Scientist: Let's start with the surface. The target is a stress-response A/B barrel domain-containing protein from Chloroflexota, possibly just one domain of it. The binder, a nanobody, covers a patch built from strands and loops, with a little helix alongside. What is that patch like?

Colleague: Mixed. It has greasy spots, an exposed tyrosine, and charges of both signs close together, so a binder needs both oily and polar side chains. Everything we say about binding here is an estimate from modelled structures, and no experiment has tested it yet.

Scientist: Here are the sequences, each numbered straight along its chain, not by an antibody scheme.
Target: MIKHMVMFKRKADTSDATLQEIMDRLEGLYGEIRGLMGIRCYRSLPSDRPVVWTFLLDSTLADAEALREYIAHPKHVEVNEWMSPYLESRAVIDYEA
Starting binder: EVQLVESGGGLVQPGGSLRLSCAASGVTVSTANIGWFRQAPGKGREFVATHLIVKGSYRTNYADSVKGRFTISRDNAGNSVYLQMNSLRAEDTAVYYCLFSPANSDKSVPPKFYWGQGTQVTVSS

Colleague: On the target, the oily spots include Met1, Met37 and Ala62, the tyrosine is Tyr30, and the charges include Lys3, Glu27, Arg34, Arg40 and Asp58. In the starting model, the binder's CDR2 sits over Tyr30 and Gly31, while its long CDR3 runs along Arg40 and reaches Met1.

Scientist: The first candidate has two CDR3 substitutions, Leu99Met and Ala103Asp. Leu99 rests against target Met1, and Ala103 has no steady contact. How does it fare?

Colleague: It comes out ahead in the prediction and becomes the best design so far. Met99 only grazes target Met1 and Met37, and Asp103 brushes Arg40. The clearer change is at the binder's Asn104, which now sits against Tyr30 and Gly38 and hydrogen-bonds through its side chain to the backbone of Ile39. An acid near Arg40 is plausible chemistry, but the pair can't be split.

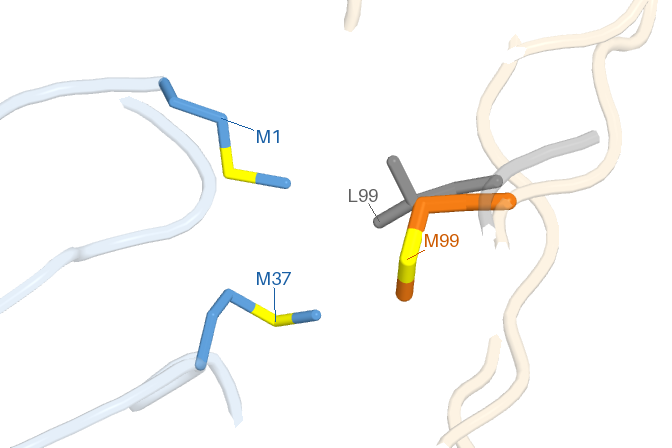
Leu99Met in close-up, with the old side chain in gray, the new one in orange, and target residues Met1 and Met37 in blue. Each close-up shows one of several predicted models, with close polar atoms joined by dashes; only those that persist from model to model count as bonds in the text.

Scientist: Next, Asn33Arg in CDR1 with Arg59Lys in CDR2. Asn33 hydrogen-bonds to target Tyr30. Arg59 lies against Gly31, bonds to its backbone, and forms a salt bridge with Glu32.

Colleague: This one falls far behind in the prediction, so the best design so far stays. The model no longer places the binder reliably, which leaves no new contacts to read. Arg33 is much larger than asparagine and charged, so it may not fit beside Tyr30, but Arg59Lys could share the blame.

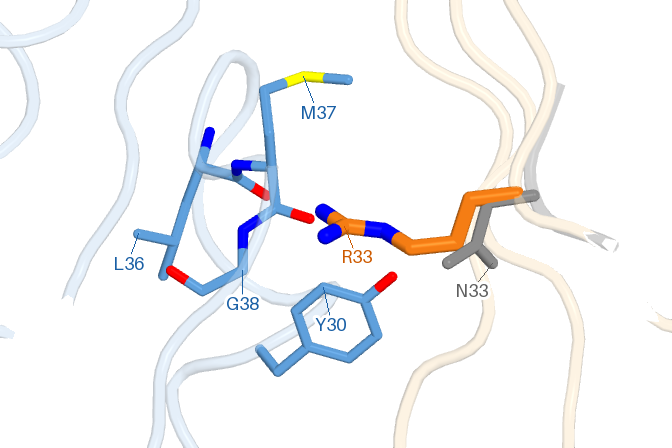
Asn33Arg laid onto the earlier design's pose, with target residues Tyr30, Leu36, Met37 and Gly38.

Scientist: Then a single substitution in CDR3, Val109Pro. Val109 makes a backbone hydrogen bond to target Arg40.

Colleague: In the prediction it comes out behind, and the design is not carried forward. Pro109 loses that bond and merely skims Tyr42. Asn104 also shifts, giving up Tyr30 and Gly38 to lie against Arg40. Proline's ring restricts the backbone, which probably makes the old bond hard to keep.

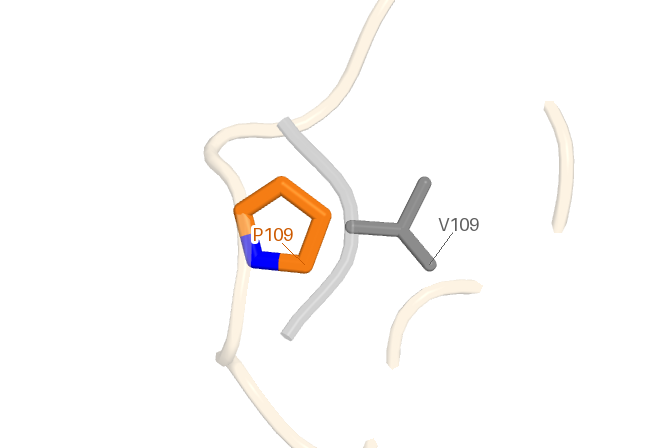
Val109Pro in close-up, where no target residue is close enough to be drawn.

Scientist: Now Val54Pro in CDR2 with Asn104Asp in CDR3. Val54 covers target Tyr30 and Gly31. Asn104 has the contacts you described, plus a backbone bond to Arg40.

Colleague: Far behind in the prediction, so nothing changes in the best design so far. Pro54 still covers Tyr30 and Gly31, but Asp104 keeps only its backbone bond to Arg40, and the binder's Leu52 comes away from Tyr30. Those lost contacts may explain the drop, though not which substitution caused it.

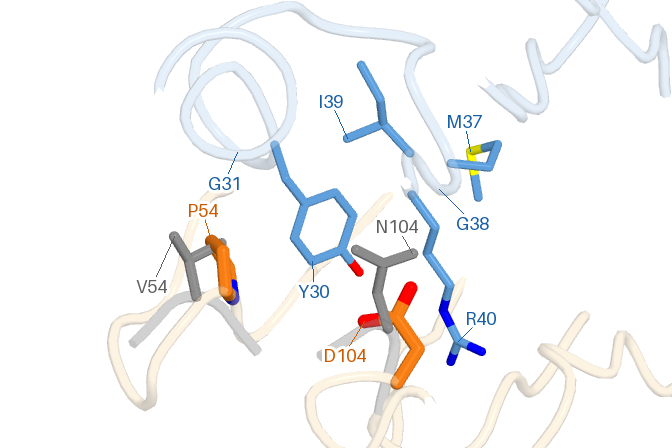
Asn104Asp and Val54Pro in close-up, with target residues Tyr30, Gly31, Met37, Gly38, Ile39 and Arg40.

Scientist: What about Lys107Tyr with Pro111Glu, both in CDR3? Lys107 pairs with target Glu27, lies along Arg40, and bonds through its side chain to the backbone of Cys41. Pro111 sits against Arg40.

Colleague: That candidate also comes out far behind, and the binder has no dependable placement in the model. Tyrosine carries no positive charge to pair with Glu27, which is a likely part of the problem. What Pro111Glu contributes can't be told from this pair.

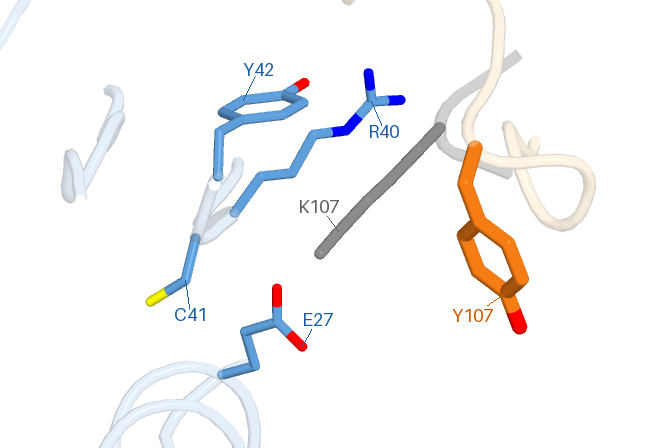
Lys107Tyr laid onto the earlier design's pose, with target residues Glu27, Arg40, Cys41 and Tyr42.

Scientist: The next candidate returns to Arg59, this time as Arg59Asn, together with Ser105Thr in CDR3. Arg59 still has its contacts with target Gly31 and Glu32, while Ser105 has no steady contact.

Colleague: The prediction puts it ahead, and it becomes the best design so far. Yet Asn59 only brushes Gly31, the salt bridge with Glu32 is gone, and Thr105 still touches nothing steadily. The contacts don't explain the gain, and it belongs to the pair.

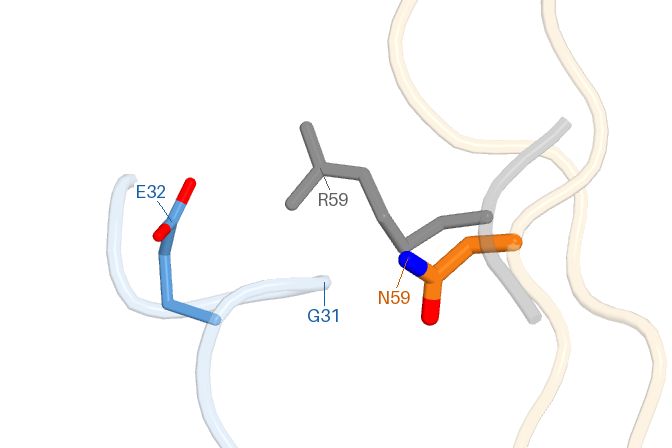
Arg59Asn in close-up, with target residues Gly31 and Glu32.

Scientist: Pro110Ala, alone, in CDR3. Pro110 has only a light touch on target Arg40.

Colleague: It comes out level in the prediction, so the best design so far is kept. Ala110 has the same light touch, which fits a position that contributes little directly.

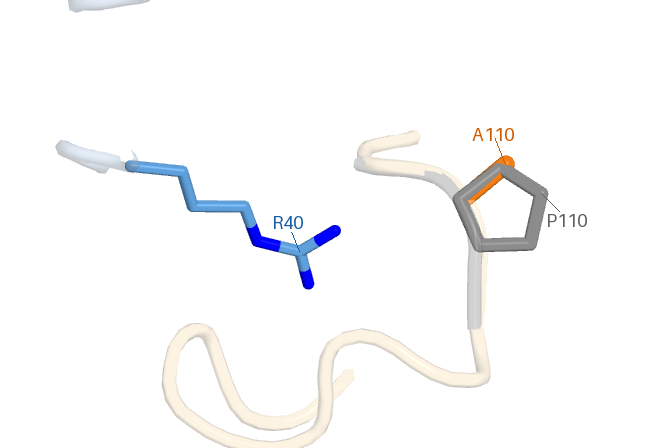
Pro110Ala in close-up, with target residue Arg40.

Scientist: Two lysines next: Asn104Lys and Pro111Lys. Asn104 touches target Tyr30, Gly38, Ile39 and Arg40, and Pro111 rests on Arg40.

Colleague: The pair comes out far behind in the prediction and is dropped. The modelled placement is no longer reliable. Both positions lie by Arg40, so adding two positive charges there probably causes repulsion.

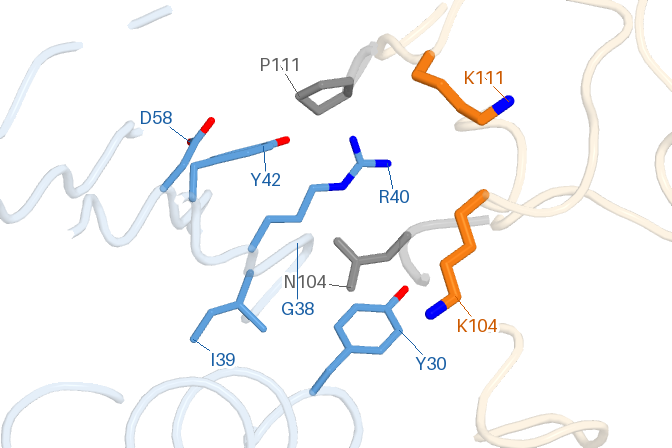
Asn104Lys and Pro111Lys laid onto the earlier design's pose, with target residues Tyr30, Gly38, Ile39, Arg40, Tyr42 and Asp58.

Scientist: Ile53Ser is a single substitution in CDR2. Ile53 just grazes target Tyr30.

Colleague: It comes out behind, so the best design so far is unchanged. Ser53 grazes Tyr30 in the same way, and there are even small gains: the binder's Phe47 reaches Arg34, and Asn59 bonds through its side chain to Gly31's backbone. The contacts don't account for the loss.

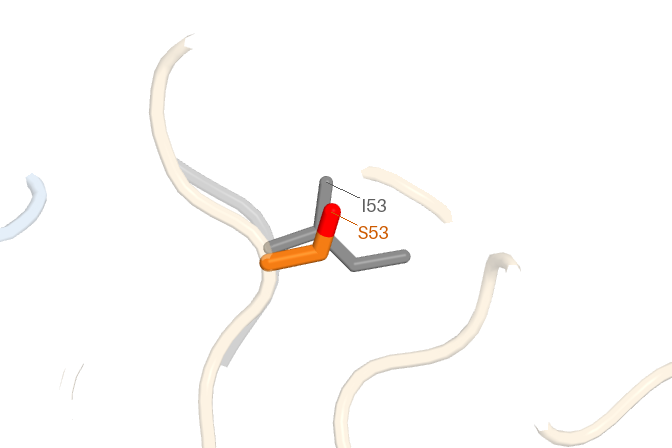
Ile53Ser in close-up, where no target residue is close enough to be drawn.

Scientist: Then Leu52Val in CDR2 with Pro111Tyr in CDR3. Leu52 lies against target Tyr30, and Pro111 against Arg40.

Colleague: Despite a rich set of new contacts, it is far behind in the prediction and goes no further. Tyr111 hydrogen-bonds to Thr60 and to the backbones of Gly38, Asp58 and Thr60. Meanwhile Val52 only skims Tyr30 and Gly31, and Lys107 loses Arg40 and the Cys41 backbone. Valine is smaller than leucine, which may weaken the hold on Tyr30, but the two substitutions can't be separated.

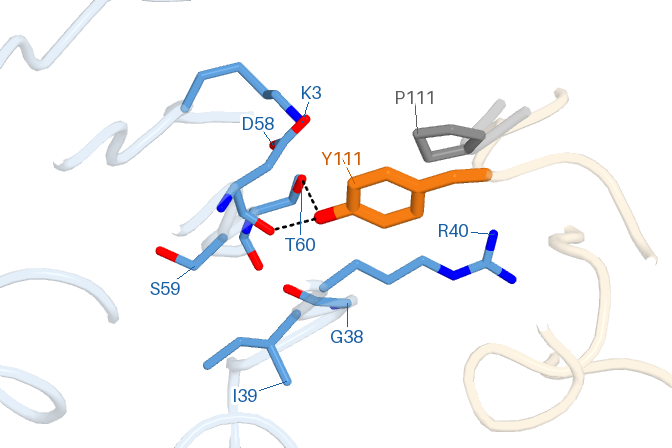
Pro111Tyr in close-up, with target residues Lys3, Gly38, Ile39, Arg40, Asp58, Ser59 and Thr60.

Scientist: Asn104Asp appears again, now with Val54Leu. The old residues have the same contacts as before: Val54 on target Tyr30 and Gly31, Asn104 on Tyr30, Gly38, Ile39 and Arg40.

Colleague: Again far behind in the prediction, and again not adopted. This time Asp104 keeps Tyr30, Gly38 and the bond to Ile39's backbone, and adds a salt bridge with Arg40. Leu54 covers only Gly31, and Lys107 loses its bond to Cys41's backbone. The new salt bridge should help on paper, so the contacts don't fully explain so large a drop.

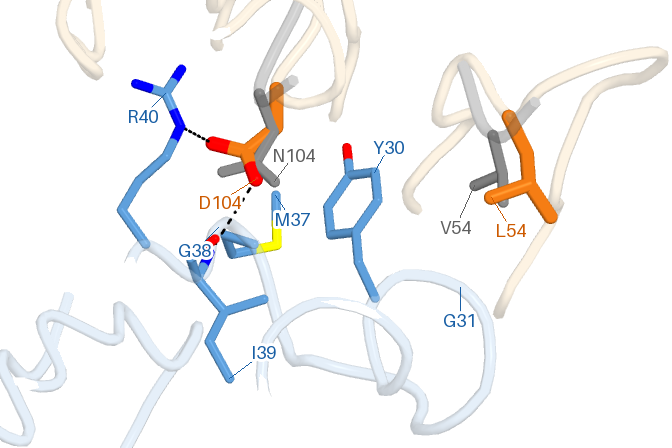
Asn104Asp and Val54Leu in close-up, with target residues Tyr30, Gly31, Met37, Gly38, Ile39 and Arg40.

Scientist: Leu52Tyr, on its own. Leu52 is the CDR2 residue lying against target Tyr30.

Colleague: It comes out far behind, and with no partner substitution, the drop belongs to this position. The binder's placement becomes unreliable. Tyrosine is bulkier and more polar than leucine, so it probably doesn't suit the space beside Tyr30.

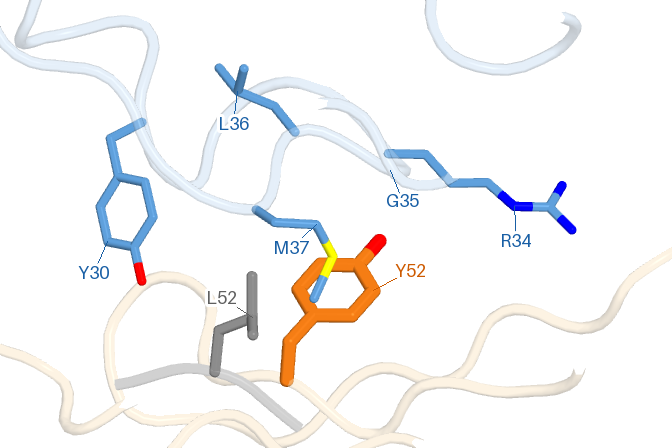
Leu52Tyr in close-up, with target residues Tyr30, Arg34, Gly35, Leu36 and Met37.

Scientist: Pro111Arg with Phe113Leu, both in CDR3. Pro111 rests on target Arg40, and Phe113 covers Met1, Met37 and Thr60.

Colleague: Far behind in the prediction, so the best design so far holds. Arg111 pairs with Asp58 and bonds to Thr60, but it also sits close to Lys3 and Arg40, where like charges probably repel. Leu113 keeps only Met1. Either substitution could be responsible.

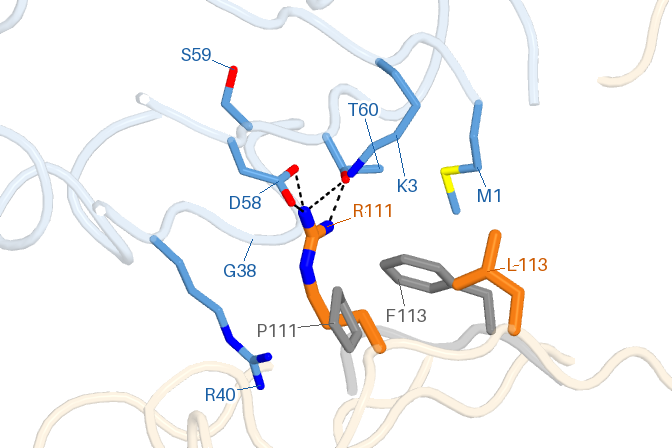
Pro111Arg and Phe113Leu in close-up, with target residues Met1, Lys3, Gly38, Arg40, Asp58, Ser59 and Thr60.

Scientist: Now two acids side by side, Val109Asp and Pro110Glu. Val109 has its backbone bond to target Arg40, and Pro110 a light touch on the same residue.

Colleague: This candidate comes out behind and is set aside. Asp109 keeps the backbone bond and Glu110 keeps the light touch, so the contacts don't show why. Holding that bond is evidently not enough by itself.

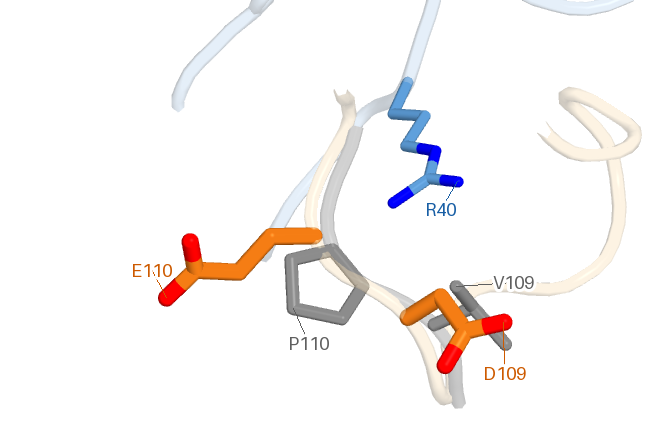
Val109Asp and Pro110Glu in close-up, with target residue Arg40.

Scientist: Leu52Pro in CDR2 with Phe113Leu in CDR3. The old pair covers target Tyr30 from one side, and Met1, Met37 and Thr60 from the other.

Colleague: It lands far behind in the prediction, with no trustworthy placement of the binder, and is not kept. Both substitutions alter oily contacts, and leucine lacks phenylalanine's broad aromatic ring. How the loss divides between them is unknown.

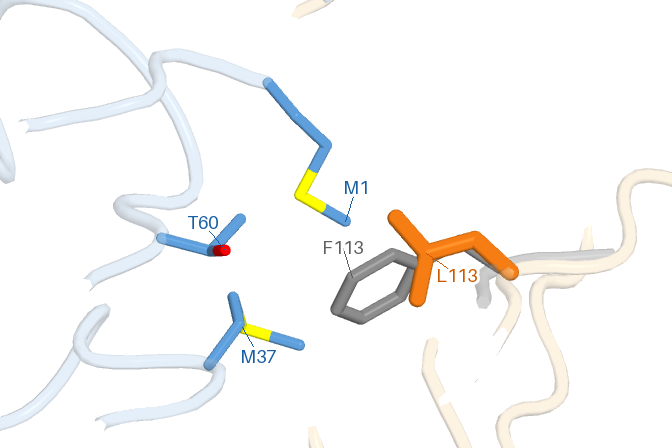
Phe113Leu laid onto the earlier design's pose, with target residues Met1, Met37 and Thr60.

Scientist: And Pro111Glu by itself, without the Lys107 substitution that came with it earlier. Pro111 still rests on target Arg40.

Colleague: It comes out ahead in the prediction and becomes the best design so far. Glu111 forms a salt bridge with Lys3 and a hydrogen bond to Thr60, and Lys107 now also lies against Tyr42. The acid's attraction to Lys3 probably outweighs its closeness to Asp58, which is also negative. This also shifts suspicion for the earlier failure onto Lys107Tyr, though that pair was tried on a slightly different design.

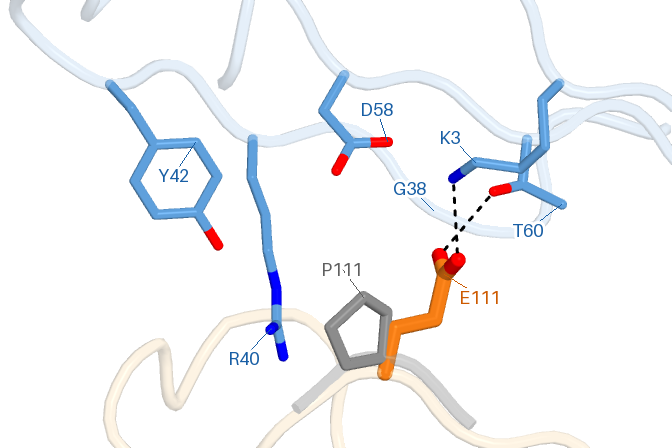
Pro111Glu in close-up, with target residues Lys3, Gly38, Arg40, Tyr42, Asp58 and Thr60.

Scientist: Which design stands at the end?

Colleague: That last one. It carries Arg59Asn, Leu99Met, Ala103Asp, Ser105Thr and Pro111Glu, and comes out far ahead of the starting design in the prediction.
Final binder: EVQLVESGGGLVQPGGSLRLSCAASGVTVSTANIGWFRQAPGKGREFVATHLIVKGSYNTNYADSVKGRFTISRDNAGNSVYLQMNSLRAEDTAVYYCMFSPDNTDKSVPEKFYWGQGTQVTVSS

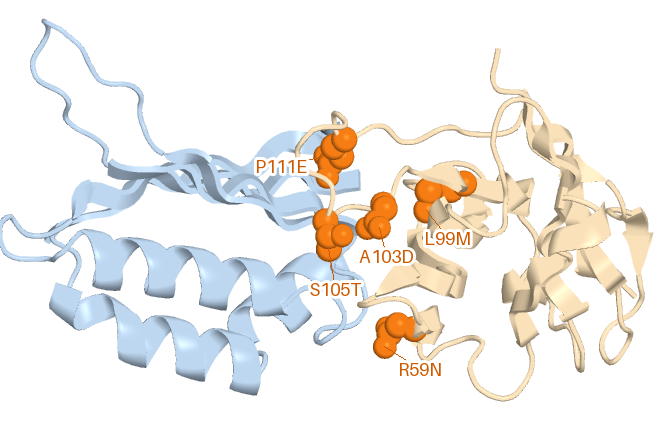
The whole final complex, with the target in pale blue, the binder in pale orange, and the side chains that differ from the start as orange spheres.

Scientist: So what does this target want from a binder?

Colleague: The predictions favor an oily CDR2 over target Tyr30 and Gly31. Leucine at 52 is the firmest case, since tyrosine alone there costs a lot; valine and proline also fail, but only in pairs. Keeping Val54 and Ile53 looks sensible too, though the evidence on 54 is always mixed with Asn104Asp, and the reason at 53 is unclear.

Scientist: And CDR3?

Colleague: They favor a lysine at 107 to pair with Glu27, and an aromatic phenylalanine at 113 over Met1 and Met37, though both were changed only in pairs. Asparagine at 104 suits the stretch from Tyr30 to Arg40; aspartate and lysine there appear only in losing pairs. Valine is favored at 109, while 110 tolerates alanine.

Scientist: Where does charge matter most?

Colleague: At 111, where an acid facing Lys3 helps on its own. Avoid adding positive charge near Lys3 and Arg40, since every candidate that does so there falls far behind, though always with a second substitution. Asparagine at 59 and the changes at 99, 103 and 105 are worth keeping, but their credit is shared within pairs. And don't just count contacts: Tyr111 gains many in a candidate that still falls far behind.